# A nanobody against a Pseudobdellovibrionaceae response regulator

The nanobody covers a largely helical surface, edged by loops, on a response regulator from Pseudobdellovibrionaceae. All structures and binding outcomes here are computed, not measured.

Target sequence: MNAAVENVTILPISRFNSPNLNTIKSAFKSYKKSKRILMIEDDPDMSSLISRSLKQKYSCTIDIAQDPFEAMNFMTEKFYDLIILDWQLPALNGAETLVQAEKGLRLEPALPIQWDRQRVPVVIFSSSKKNECTPRKTKHFNYVGFVSKAQPLGSILESFGSYMEDETTYRFGTA

Starting nanobody: DVQLVESGGGLVQPGGSLRLSCAASESISGFLFMAWYRQGPGEQRELVAVIFSDGSISYADSVKGRFTISRDNAKNMVYLLMSNLRPEDTAVYYCNRFGPGPWGQGTQVTVSS

A model of the two together, with the target as the first chain:
């Protein structure tokens, strides 16, 4: 019955006792935890479709905020591994949303500890052109990419793949 | 937790006015924002208006020019002055603020002839 133990997404002690660097890197990828994602999207049909599809394809949980203020309140309660940010939102565009969220995070006295230690990667997900979606630099948010809504669902899901798997295996670069 | 209590709703004819009030159990001067939302029958809750701690204000397009959000920090009150009301403004109106906490019960506004 060894296959289940070896096929589990890991038997880390046995692999971490190995001096082989490739074995260590493989075990580290195998123990990657599920991503906690905040999707900021005012269209409920779009958010439902993308959320369901991402959960089917990747190991993640997704909170959906329909406006920037709901999103800011989620951020006071949780730390996220990724933010998917629509550029066109009610009251604030995506850039303004990040500026106001930064102000709120600086004012909130009891945040999850990760906000002191890490920036949250932000991917813009929009029908707008990429060059019209320029977020401002902030302390807590790191703009890492752009995914166009003007493409087939399969292409959208593949575009998110690079943010789900590779760039979250280490925090703050030794690279 | 901060408690928010909405009041001031009622039945009004099209073109009429109402002022909604939101009473907070704690000081509101430190909140990044206070907001009004509304939820019509069978609809999702939607943002109506926001007032930020620095005094800046934003409105939903559907209410610009007709609604005015304001606050009185000394009284811990946020207001929504609604003018030129239309039947599509019929909804339960909710107050919200920056930070965790449940929604209040809201206050019903009904615009009909």
């Amino acid at each position: 019955m060894n296959a289940a133990v070896e096929n589990v997404t890991i038997l880390p002690i046995s692999r971490f006792n190995s001096p082989n660097l490739n074995t260590i890197k493989s075990a580290f990828k195998s123990y990657k935890k599920s991503k906690r994602i905040l999707m900021i999207e005012d269209d409920p049909d779009m958010s439902s479709l993308i959320s369901r599809s991402l959960k089917q394809k990747y190991s993640c949980t997704i909170d959906i905020a329909q406006d920037p203020f709901e999103a800011m309140n989620f951020m006071t309660e949780k730390f996220y591994d990724l933010i998917i940010l629509d550029w066109q939102l009610p009251a604030l565009n995506g850039a303004e949303t990040l500026v106001q969220a930064e102000k709120g995070l600086r004012l909130e006295p009891a945040l999850p500890i990760q906000w002191d230690r890490q920036r949250v990667p932000v991917v813009i997900f929009s029908s707008s052109k990429k060059n019209e979606c320029t977020p401002r630099k902030t302390k807590h948010f790191n703009y890492v990419g752009f995914v166009s809504k003007a493409q087939p669902l399969g292409s959208i899901l593949e575009s998110f793949g690079s943010y789900m798997e590779d760039e979250t295996t280490y925090r703050f670069g030794t690279a | 937790d901060v408690q928010l209590v909405e009041s001031g709703g009622g039945l009004v004819q099209p073109g009429g006015s109402l002022r909604l009030s939101c009473a907070a159990s704690e000081s509101i001067s430190g909140f990044l924002f206070m907001a009004w939302y509304r939820q019509g029958p069978g609809e999702q809750r939607e943002l109506v208006a926001v007032i930020f701690s620095d005094g800046s204000i934003s409105y939903a397009d559907s209410v610009k020019g007709r609604f005015t959000i304001s606050r009185d920090n000394a009284k811990n009150m946020v207001y929504l002055l609604m003018s030129n009301l239309r039947p599509e403004d019929t909804a339960v109106y909710y107050c919200n603020r920056f930070g965790p906490g449940p929604w209040g019960q809201g206050t019903q506004v009904t615009v009909s002839s």

Numbering is sequential along each chain rather than following an antibody scheme.

At the start, binder residues F33, L47, V50 and F52 surround target F69. In CDR3, the backbones of R97 and G99 hydrogen-bond to target N73, while framework Y37 and Q44 bond to target D67 and Q66. Each trial modifies the working design, the best so far, and is compared with it. Swaps always name binder residues.

## 1. V50E

V50, in CDR2, rests against target F69. With V50E, predicted binding worsens sharply. No reliable pose emerges, probably because burying a carboxylate beside an aromatic ring is costly.

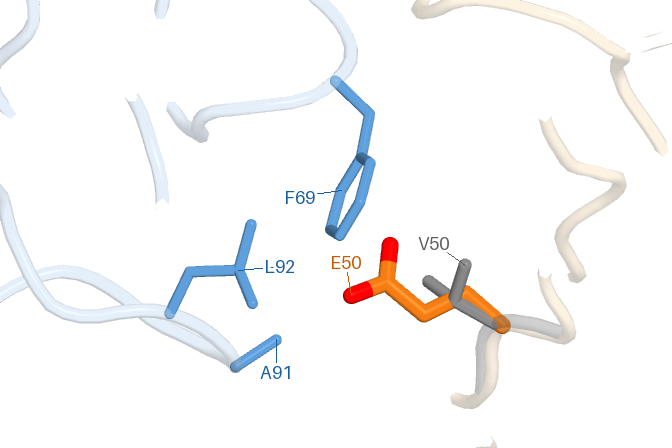
V50E laid onto the earlier pose near target F69, A91 and L92, with the old side chain gray, the new orange and target residues blue. These views use one predicted model apiece and draw its polar contacts as dashes; a bond that most other predictions lack is treated as absent in the text.

## 2. L32Y and G101N

L32, in CDR1, grazes target M72, Q100, K103 and G104; G101, in CDR3, grazes target E77. The pair is predicted to help binding and enters the working design. Y32 hydrogen-bonds to target Q100 and lies against Q100, K103, G104 and L107, while N101 remains peripheral. Binder F98 gains target E108, though CDR2 loosens around A91 and L92. The ring probably fills space that leucine left, but neither swap is tested alone.

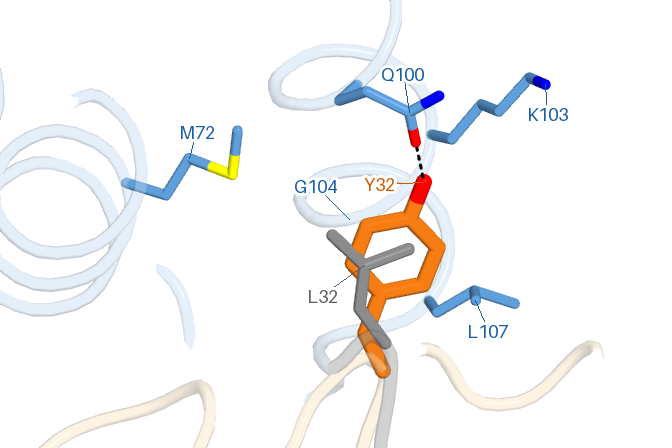
L32Y with target M72, Q100, K103, G104 and L107.

## 3. Y32D and G99A

Y32 covers that patch, and G99 bonds to target N73 through its backbone. With Y32D and G99A, predicted binding drops steeply. The complex has no dependable pose. Trading a broad ring for a short, charged side chain is the likelier cause, though alanine may contribute.

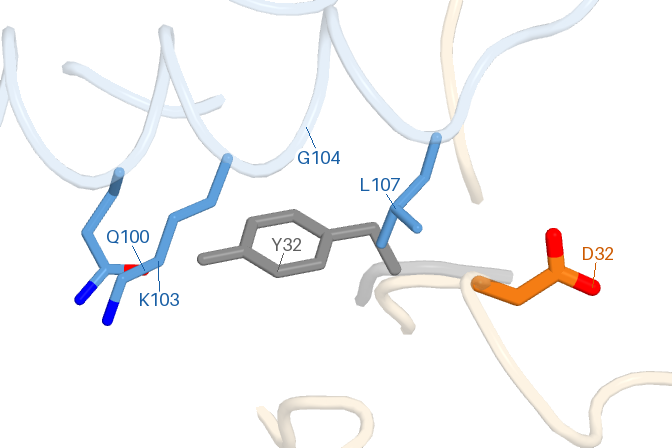
Y32D laid onto the earlier pose near target Q100, K103, G104 and L107.

## 4. F98N and G99R

F98 contacts target M72, T76, G104 and E108, next to G99's bond with N73. For this binder, F98N with G99R is expected to hinder binding. N98 retains only E108, through a hydrogen bond; R99 keeps the backbone bond and adds a salt bridge to E108. These exposed polar contacts apparently cannot repay the lost aromatic packing.

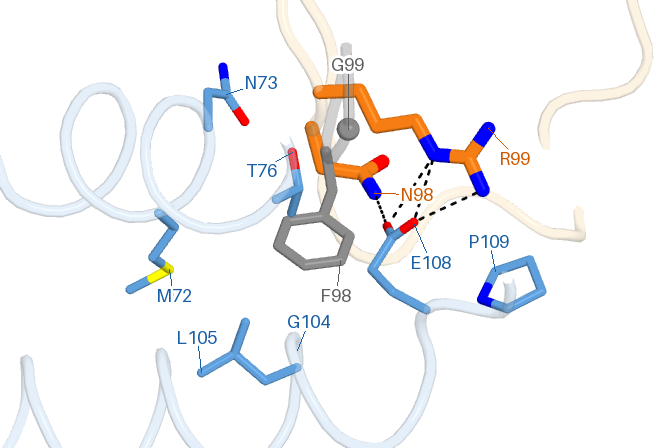
F98N and G99R with target M72, N73, T76, G104 and E108.

## 5. M34V

M34, in CDR1, makes no lasting contact with the target. The M34V variant is computed to be roughly affinity-neutral and is not kept. Valine also stays off the interface, and a new bond from binder Y32 to the backbone of target Q100 brings no evident benefit.

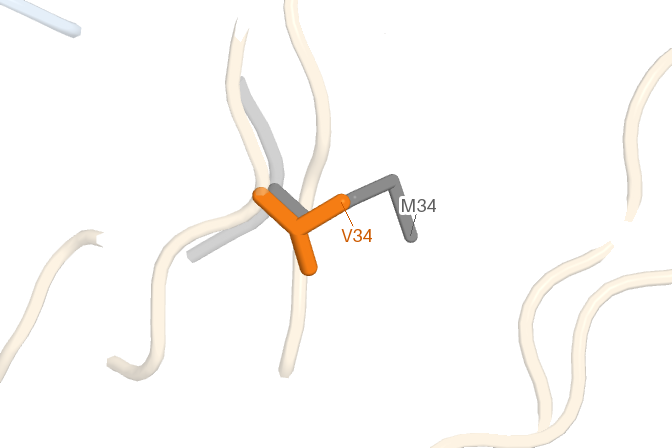
M34V, with no target residue close enough to draw.

## 6. F33Y and P100I

F33, in CDR1, sits against target F69 and M72, and P100, in CDR3, against E77. Predicted affinity for the double variant falls heavily. No convincing pose is found. A buried hydroxyl or a reshaped CDR3 could be responsible; this trial cannot separate them.

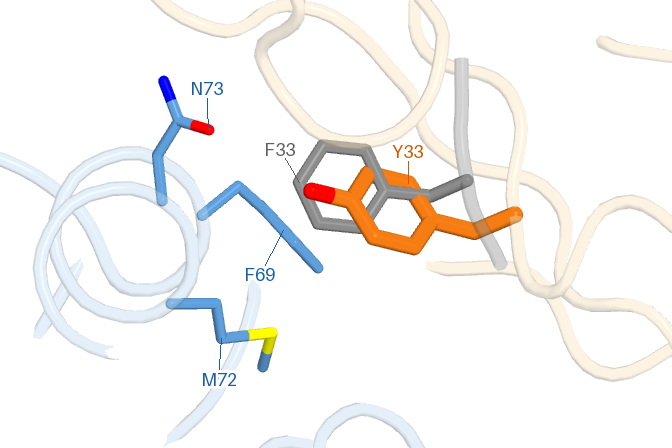
F33Y with target F69, M72 and N73.

## 7. P100Q

Binder P100, next to target E77, now changes alone. With P100Q, modelled binding becomes much worse. The glutamine leaves E77, touches target E70 and hydrogen-bonds to N73. Those contacts do not explain the loss, but the loop may accommodate a longer side chain poorly.

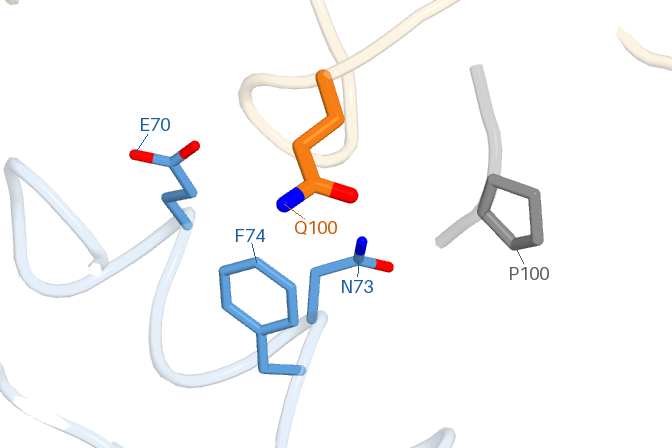
P100Q near target E70, N73 and F74, with the old binder laid onto the new pose.

## 8. F33L

F33 spans target F69 and M72. The F33L change is predicted to hurt binding badly. Leucine reaches only F69, and despite new hydrogen bonds elsewhere, binder R97 loses its bond to N73 and F98 its contact with E108. A ring here may help seat CDR3.

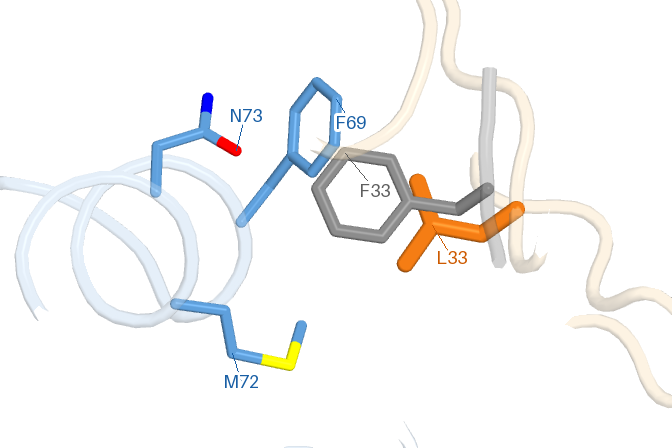
F33L with target F69, M72 and N73.

## 9. F98I and G99I

F98 lies across target M72, T76, G104 and E108, while G99 bonds to N73. With both changed to isoleucine, computed binding goes far down. The pose shifts: I98 meets F69, I99 touches N73 and E77 without the backbone bond, and binder P100 leaves E77. Hydrophobicity alone seems insufficient; branched side chains may distort the loop.

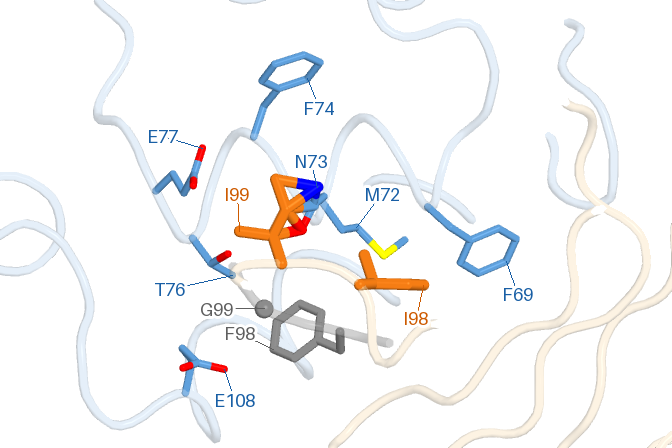
F98I and G99I with target F69, M72, N73, T76, E77 and E108.

## 10. F33W

The working design still has F33 against target F69 and M72. For this binder, F33W helps predicted binding and is carried forward. Tryptophan keeps F69 and exchanges M72 for N73, while binder Y32 gains a bond to the backbone of target Q100. The broader ring plausibly fits better between F69 and N73.

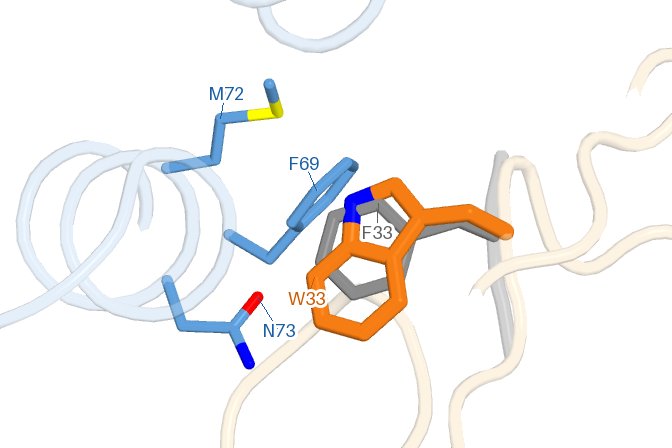
F33W with target F69, M72 and N73.

## 11. Y32F, S53D and S58K

Y32 hydrogen-bonds to target Q100 and covers K103, G104 and L107. In CDR2, S53 has no persistent contact and S58 brushes target A91. Together, the swaps are predicted to enhance affinity, and all join the working design. F32 covers the same patch without hydrogen bonds, so the hydroxyl looks dispensable. D53 skims L107, and K58 lies along A91 and L92, perhaps using its aliphatic stem. No single swap can take the credit.

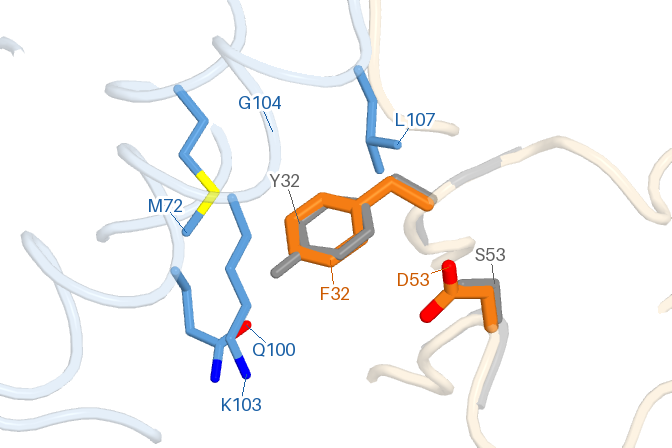
Y32F and S53D with target M72, Q100, K103, G104 and L107.

## 12. W33A

W33 contacts target F69 and N73. Predicted affinity for W33A goes down. Alanine hardly reaches F69; binder A35 and Y37 pick up that ring, but F52 loses it and R97 loses its bond to N73. As with leucine, a smaller side chain seems to unsettle its neighbours.

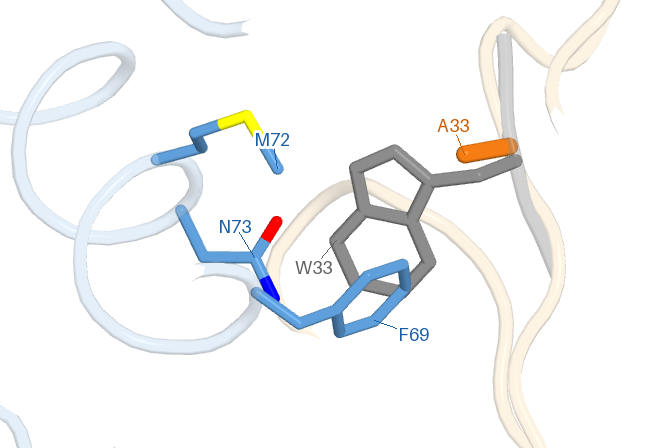
W33A with target F69, M72 and N73.

## 13. D53V and G99A

D53 skims target L107, and G99 bonds to N73. With D53V and G99A, predicted binding holds about level, and neither is kept. V53 makes no regular contact, A99 preserves the backbone bond, and binder P100 gains N73. Alanine's apparent tolerance here points toward Y32D as the problem in trial 3.

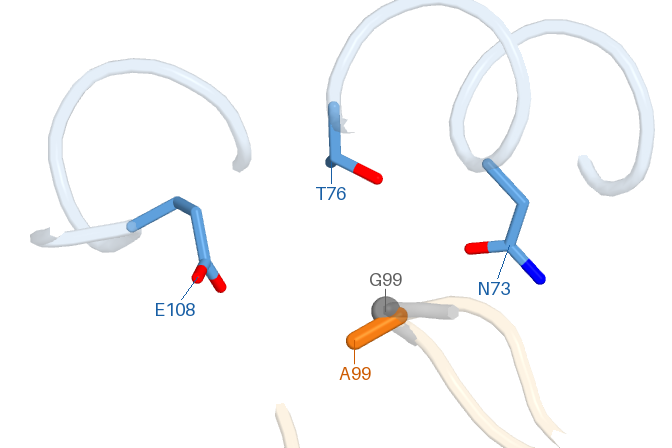
G99A with target N73, T76 and E108.

## 14. D53S, N96G and P100G

D53 and CDR3's N96 lightly touch target L107 and N73, respectively; P100 rests on E77. The combination is roughly neutral for predicted binding, leaving the working design unchanged. S53 and G96 lose touch with the target, G100 only brushes N73, and binder F98 loses E108. Proline therefore seems replaceable by something small, at least in this combination.

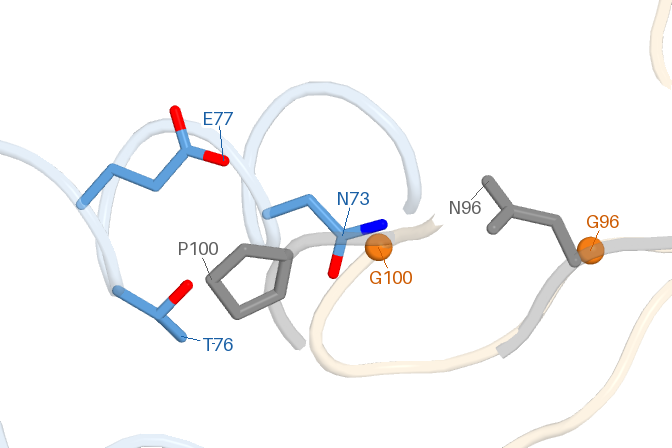
P100G and N96G with target N73, T76 and E77.

## 15. V50H

V50 still abuts target F69. With V50H, expected binding goes down sharply. Histidine keeps that contact, so contacts alone offer no explanation. Like glutamate, it may be too large and polar for this spot.

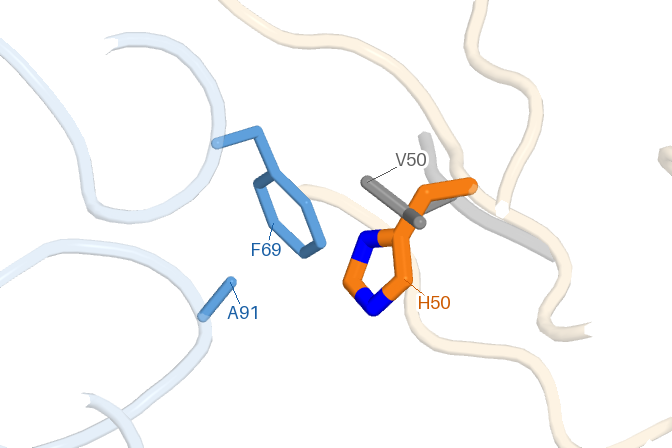
V50H with target F69 and A91.

## What the target wants

The best design comes from trial 11 and carries L32F, F33W, S53D, S58K and G101N. Its modelled interface is confident, and its predicted binding is far better than at the start.

Final nanobody: DVQLVESGGGLVQPGGSLRLSCAASESISGFFWMAWYRQGPGEQRELVAVIFDDGSIKYADSVKGRFTISRDNAKNMVYLLMSNLRPEDTAVYYCNRFGPNPWGQGTQVTVSS

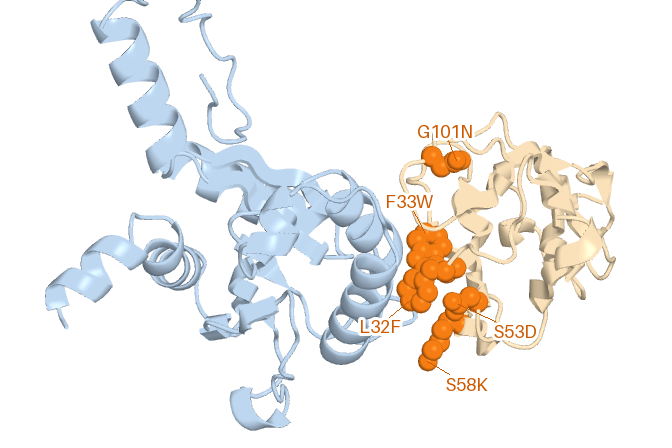
The final complex, target pale blue and binder pale orange, with side chains that differ from the start as orange spheres.

The predictions favor aromatic side chains at three binder positions: tryptophan at 33 against target F69 and N73, phenylalanine or tyrosine at 32 over Q100, K103, G104 and L107, and phenylalanine at 98 across M72, T76 and G104. Evidence for 32 and 98 comes from combined swaps.

They also favor compact, nonpolar valine at binder 50, and glycine or alanine at 99 with the backbone bonds to target N73 intact. Binder Y37, Q44, L47 and F52 contribute contacts but are never varied. K58 belongs to a favorable combination, while 34 and 53 appear permissive.

The changes to avoid, on these predictions, are larger polar residues at binder 50, smaller ones at 33, glutamine at 100, and trading aromatic coverage for hydrogen bonds or salt bridges.